Client: My target is a calponin-homology (CH) domain-containing protein from Euteleostomi, and my binder is an 89-residue minibinder.

Target sequence: MTQEEEWDRDLLLDPAWEKQQRKTFTAWCNSHLRKAGTQIENIEEDFRNGLKLMLLLEVISGERLPKPDRGKMRFHKIANVNKALDYIASKGVKLVSIGAEEIVDGNVKMTLGMIWTIILRFAIQDISVEGNSNATMLNS

Starting design: DEEEDEEREEVRLLIEIARRLIPRLKRNGGVNDDPVFHLIDIVILNADRVIARKEGTPFVPPFIEVSKADRDEIIRELERRLRRLERVQ

This is the structural model for those sequences.
């Protein structure tokens, strides 16, 4: 087993890393979701139906996503998460090994990985120093 | 390959975010933006993860409470990490 494989395994088993990442990602998501009058409490639970995930993307992008399904069945949730993932992909962002089913199932690592990708590709707009509005999220 | 390209892009984006955060923090008006505070926490945490992976050292989660830290301390911590990210880029 290589040193990198042991390091990755140890990180995956580290509750403090996961706790910190949950805390920081939740706070960041809520700093945007509050603009739309809502918030999340538990990041891996509250994105499972896709509704707040789609809303998050609308708030940070300023764009509209396809209308969400309000049904309560698993396939409605998968459809909503796929609308969000399809939007992210449409911006040229590759989501490595993240499928809608893992998000609907509340997989913590996949949910955090998805949010990390969103942060990396979309957060630059929030930190413009000069107030220049010409920056794009995907390719500045 | 494809995974290597994605890791390079992750490092590039982290560097870009850190480069924008530092001048924002040096300007007094930048510290009151709630998303910026939480983004700093995220950048510090994930920069240390990337640096540890690239250098082959054990990752130790950073302990810094950005909401309570001195602005100058935050800038120093970001600058330190930016220099290290640039070396592993």
């Amino acid at each position: 087993m290589t040193q990198e494989e042991e390091w990755d395994r140890d990180l995956l088993l580290d509750p403090a890393w996961e706790k910190q990442q949950r805390k920081t990602f939740t706070a960041w998501c809520n700093s945007h979701l509050r603009k739309a009058g809502t918030q999340i409490e538990n990041i891996e639970e509250d994105f499972r139906n896709g509704l707040k995930l789609m809303l998050l993307l609308e708030v940070i992008s300023g764009e509209r996503l396809p209308k969400p399904d309000r049904g309560k069945m698993r396939f409605h949730k998968i459809a909503n998460v796929n609308k969000a993932l399809d939007y992210i992909a449409s911006k040229g962002v590759k989501l490595v090994s993240i499928g809608a089913e893992e998000i609907v199932d509340g997989n913590v690592k996949m949910t955090l990985g998805m949010i990390w990708t969103i942060i990396l590709r979309f957060a630059i707009q929030d930190i413009s120093v000069e107030g220049n509005s010409n920056a794009t999220m995907l390719n500045s | 390959d494809e995974e290597e390209d994605e890791e390079r892009e992750e490092v590039r984006l982290l560097i870009e975010i850190a480069r924008r955060l530092i001048p924002r923090l040096k300007r007094n008006g930048g510290v009151n933006d709630d998303p910026v505070f939480h983004l700093i926490d995220i950048v510090i945490l994930n920069a240390d993860r990337v640096i540890a992976r690239k250098e082959g050292t054990p990752f130790v989660p950073p302990f810094i409470e950005v909401s309570k830290a001195d602005r100058d301390e935050i800038i120093r911590e970001l600058e330190r990490r930016l220099r290290r990210l640039e070396r592993v880029q």

Where do they meet?

Consultant: At a mostly helical site, including target W17, F25 and W28 in one stretch and W116, L120 and I127 in another. The binder's first two helices make most of the contacts. Every structure and binding effect I describe is computed, not measured.

Client: With the starting design as the current lead, what does L21A+H38I do?

Consultant: It is predicted to be strongly deleterious. Binder I38 still rests on target A27 and W28, as histidine does, but the short A21 only grazes target I127. Losing leucine's nonpolar cover may matter, though either swap could be responsible.

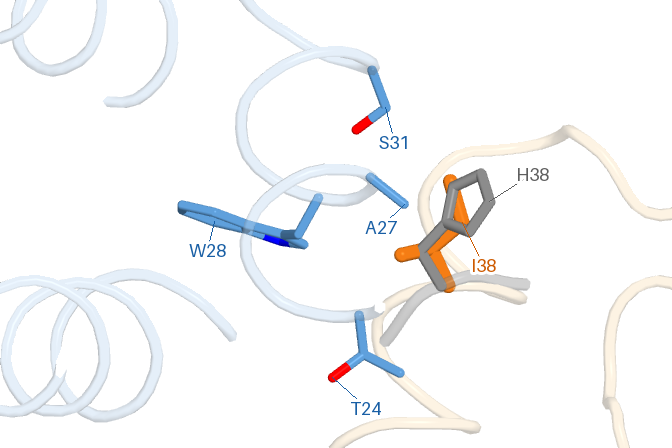
H38I near target A27 and W28, with the old side chain gray, the new one orange and target residues blue. Here and below, any dashes link polar atoms that lie close in one sampled model; the text follows the consensus of the predictions, so the two can differ.

Client: How about R20Y+L39F?

Consultant: The prediction is neutral, so the lead stays. Binder Y20 keeps arginine's contacts with target I124 and I127. Binder F39 retains target A123 and I127 and adds I119 and I124. However, the binder shifts, and its first helix loses contacts with target V96 and W116, perhaps offsetting the gains.

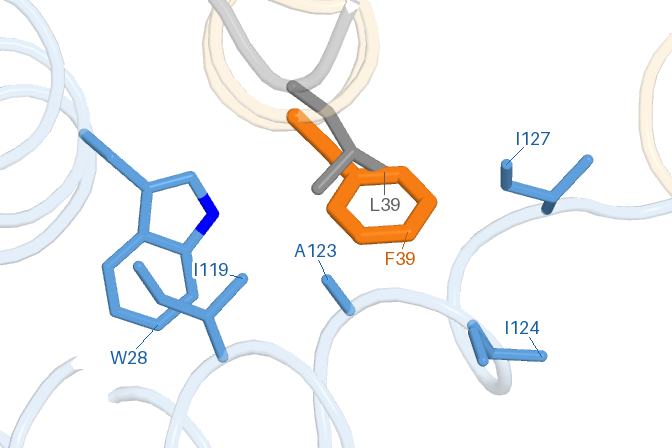
L39F with target I119, A123, I124 and I127.

Client: And L14F+R24H, in the first helix?

Consultant: That variant is predicted to be deleterious. Binder F14 meets target W116 just as leucine does, and binder H24 settles against target I127, which arginine only brushes. These contacts don't explain the decline.

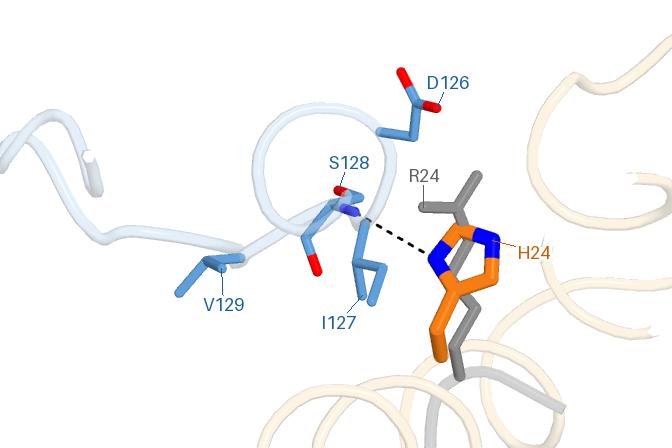
R24H beside target D126 and I127.

Client: What happens with E10T+R49D?

Consultant: A deleterious effect is predicted. Binder T10 loses glutamate's hydrogen bond to target W116 and hardly reaches W116 or L120. In the second helix, D49 keeps target W17 but lets go of L11. Both side chains are shorter, so they plausibly cover less of this nonpolar surface.

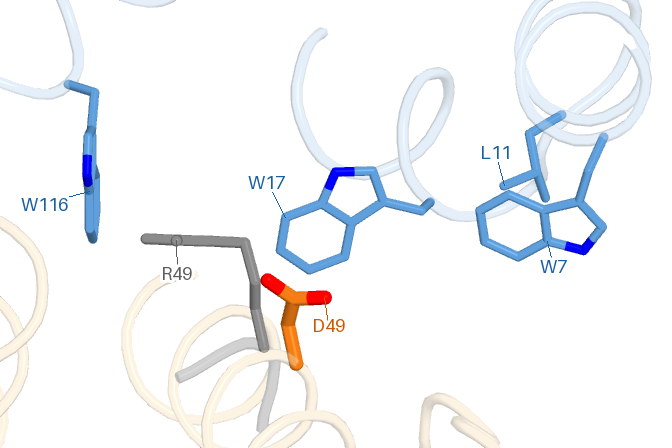
R49D with target L11 and W17.

Client: What about L45I+R53H?

Consultant: This pair is predicted to be neutral. Binder I45 stays on target W17 and Q20 but drops Q21. Binder H53 reaches target W7 and D8, whereas arginine has no lasting partner. The loss and gain may cancel, or both may be minor.

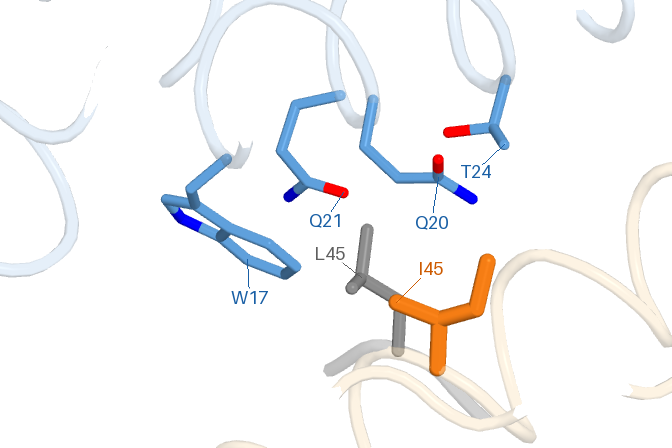
L45I among target W17, Q20 and Q21.

Client: Suppose the variant is L14S+L45V?

Consultant: It is predicted to be strongly deleterious. The small, polar binder S14 leaves target W116, while binder V45 holds target W17 but loses Q20 and Q21. The binder also repositions. Trimming a leucine from each helix probably removes too much packing.

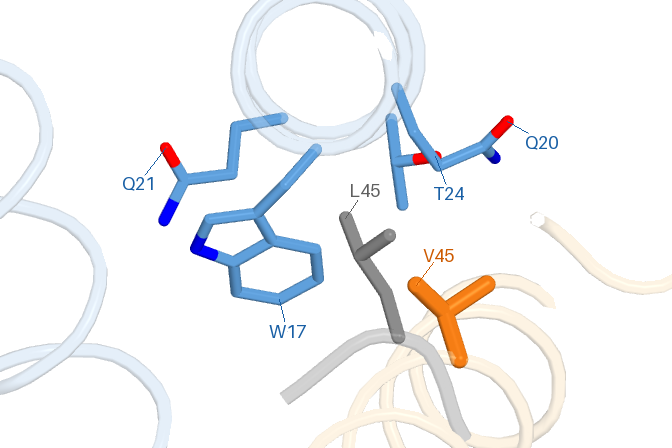
L45V near target W17, Q20 and Q21.

Client: How does I17Q+A52Q fare?

Consultant: The predicted effect is deleterious. Binder Q17 keeps isoleucine's contacts with target L120 and I124 and hydrogen-bonds to the L120 backbone. Binder Q52, unlike alanine, reaches target L13 and W17, hydrogen-bonding to the latter. Yet the binder moves, and its F59 leaves target W17. The new bonds may not repay burying polar amides.

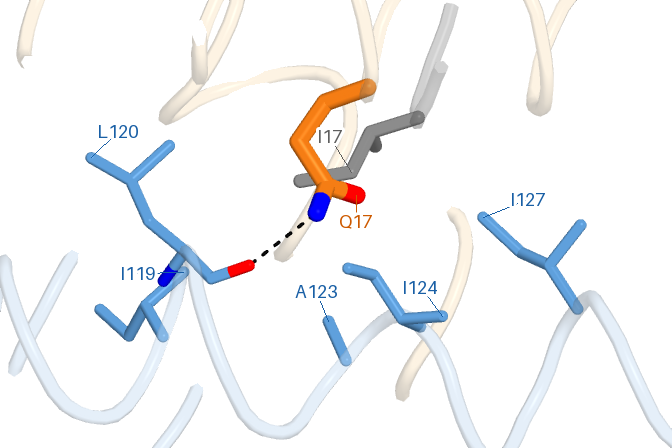
I17Q with target L120 and I124.

Client: And E6Q+R49H?

Consultant: It is predicted to be beneficial and becomes the current lead. Binder Q6 keeps glutamate's contact with target V96, without the charge. Binder H49 gives up target L11 but stays on W17, which binder N46 now touches too. A ring may suit that tryptophan, though neither swap is isolated. Binder E10 loses its hydrogen bond to target W116, so that bond looks dispensable.

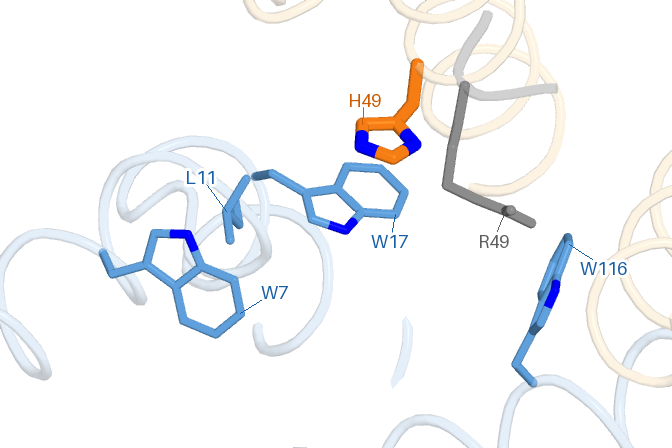
R49H with target L11 and W17.

Client: On that new lead, what does E16I+N28P do?

Consultant: The prediction is neutral. Binder I16 leans on target I124, which glutamate now only skims. In the binder's loop, neither N28 nor P28 has a stable target contact. The added nonpolar packing brings no evident net gain.

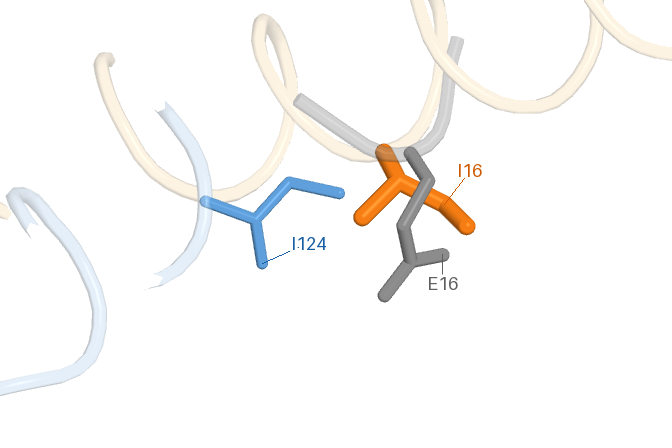
E16I beside target I124.

Client: What about E10Q+N46D?

Consultant: Together they are predicted to be deleterious. Binder Q10 trades target L120 for W116. Binder D46 hydrogen-bonds to target W116 but loses asparagine's packing against both W17 and W116. A charged carboxylate is probably a poor fit between these aromatic rings.

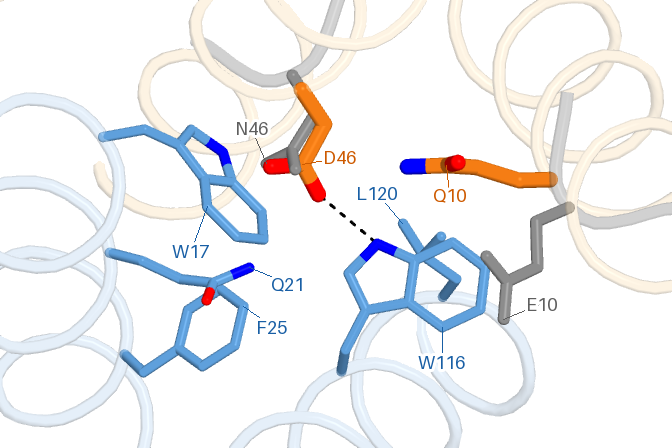
N46D+E10Q with target W17, W116 and L120.

Client: How does L39M+H49M turn out?

Consultant: It is predicted to be strongly deleterious. Binder M39 keeps target A123 and gains W28 and I119, but abandons I127. Binder M49 still touches target W17, though without histidine's ring. Uncovering target I127 is a possible cause, since F39 keeps that contact in the neutral variant.

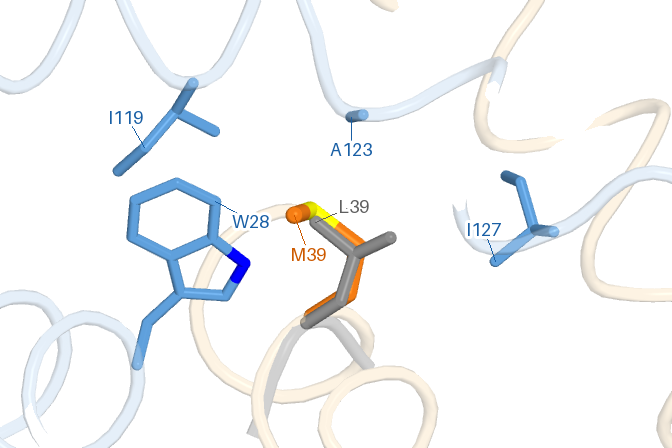
L39M among target W28, I119, A123 and I127.

Client: And L21F+L39Y?

Consultant: Here the predicted effect is strongly deleterious. Binder F21 moves from target I127 to L138. Binder Y39 also leaves target I127, forming hydrogen bonds with W28 and D126, and the whole binder shifts. Those bonds apparently cannot replace the leucines' grip on target I127.

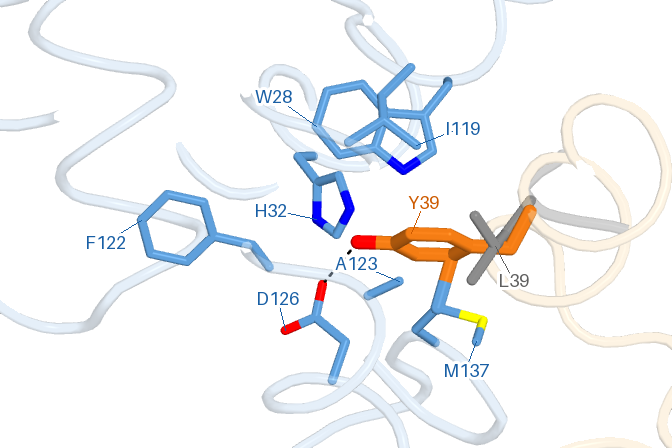
L39Y with target W28, I119, A123 and D126.

Client: What is the outcome for E16V+I42L?

Consultant: The variant is predicted to be deleterious. Binder V16 packs against target I124, much as I16 does in the neutral variant. Suspicion therefore falls on binder L42, which keeps target T24, F25, W28 and I119 but loses W116. Leucine branches farther from the backbone than isoleucine and may fit this pocket less well.

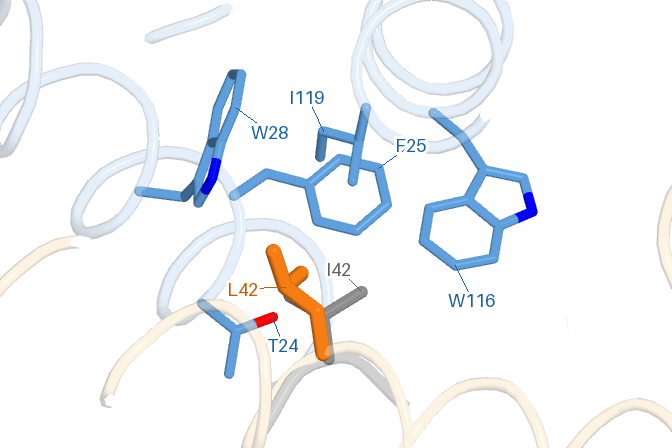
I42L among target T24, F25, W28, W116 and I119.

Client: How about E10K+L14V?

Consultant: A strongly deleterious effect is predicted. Binder K10 reverses the charge and switches from target L120 to W116. Binder V14 contacts target W116, which leucine only grazes in this lead. Meanwhile binder I42 loses target I119, suggesting a disturbance that reaches the second helix.

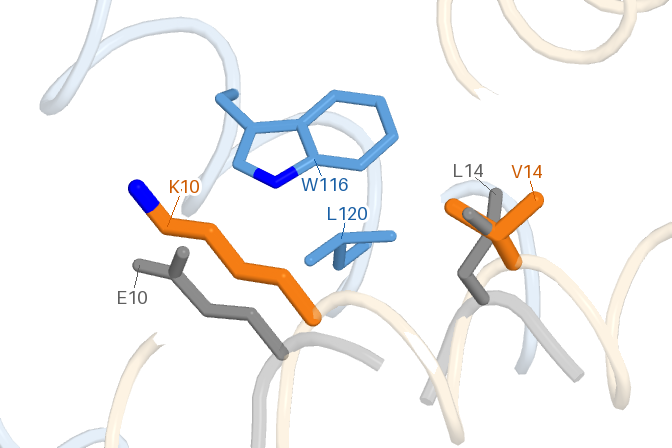
E10K+L14V with target W116 and L120.

Client: And E10K+P61S?

Consultant: This too is predicted to be strongly deleterious. Binder K10 again leaves target L120 for W116, and binder I42 again loses target I119. In the binder's loop, S61 loosens proline's contact with target Q20. The repeated pattern implicates lysine, although it never appears alone.

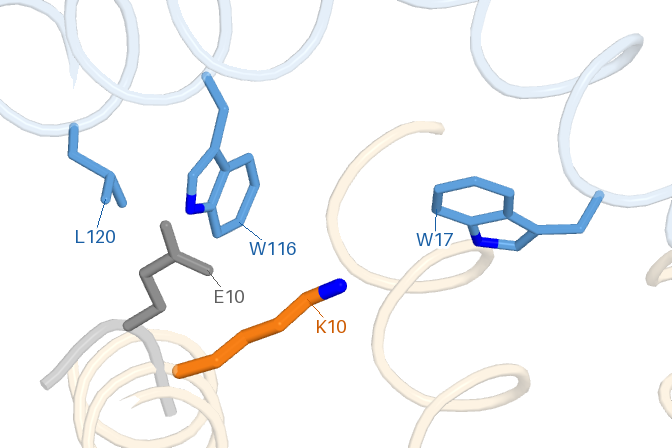
E10K near target W116 and L120.

Client: What does I42V+N46M do?

Consultant: It is predicted to be beneficial and takes over as the current lead. Binder V42 keeps all of isoleucine's partners: target T24, F25, W28, W116 and I119. Binder M46 retains target W17 and W116 and adds F25. Flexible, nonpolar methionine plausibly suits this aromatic cluster, and valine may leave it room, though the credit can't be divided. Binder R27 also gains a salt bridge to target E130.

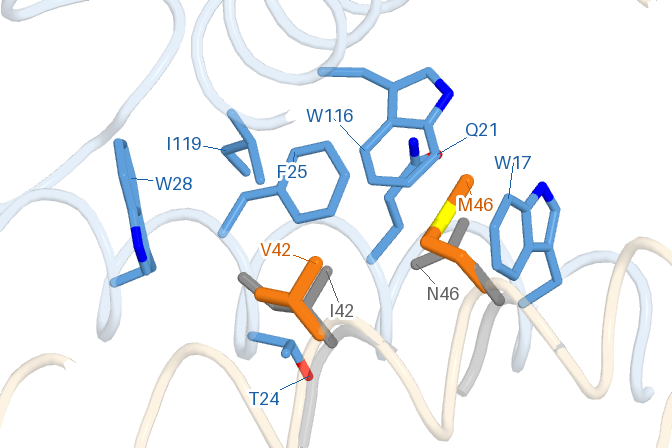
I42V+N46M with target W17, F25, W28 and W116.

Client: Which design is best overall?

Consultant: The one carrying E6Q+I42V+N46M+R49H. It is predicted to bind far better than the start, with a confidently modelled interface.

Final design: DEEEDQEREEVRLLIEIARRLIPRLKRNGGVNDDPVFHLIDVVILMADHVIARKEGTPFVPPFIEVSKADRDEIIRELERRLRRLERVQ

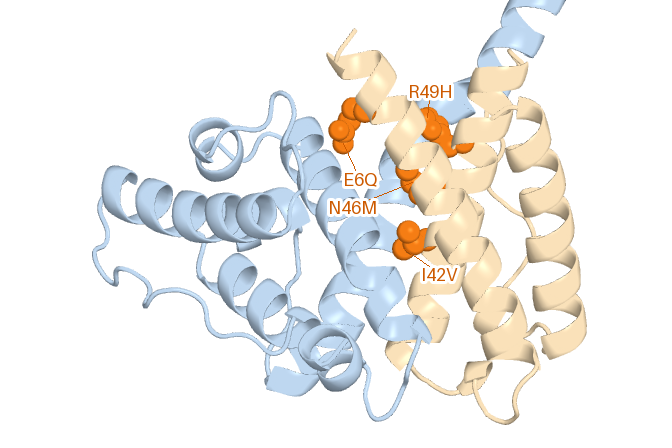
The final complex, with the target pale blue, the binder pale orange and side chains that differ from the start as orange spheres.

Client: So what does this target want from a binder?

Consultant: The predictions favor nonpolar packing along both helices, though the paired swaps make each preference an inference. On the second helix, they favor a beta-branched valine or isoleucine at binder position 42, in the pocket around target F25, W28 and W116, with methionine at 46. Leucine or isoleucine at binder 45 and histidine at 49 cover target W17.

Binder L21 and L39 hold target I127, with phenylalanine apparently tolerated at 39. On the first helix, the predictions also favor I17 against target L120 and I124, E10 against target L120, and Q6 against target V96, while keeping leucine at 14.

They disfavor lysine at binder 10, leucine at 42, aspartate at 46 or 49, shrinking 14 and 45 together, and giving up nonpolar packing for new hydrogen bonds, especially around target I127.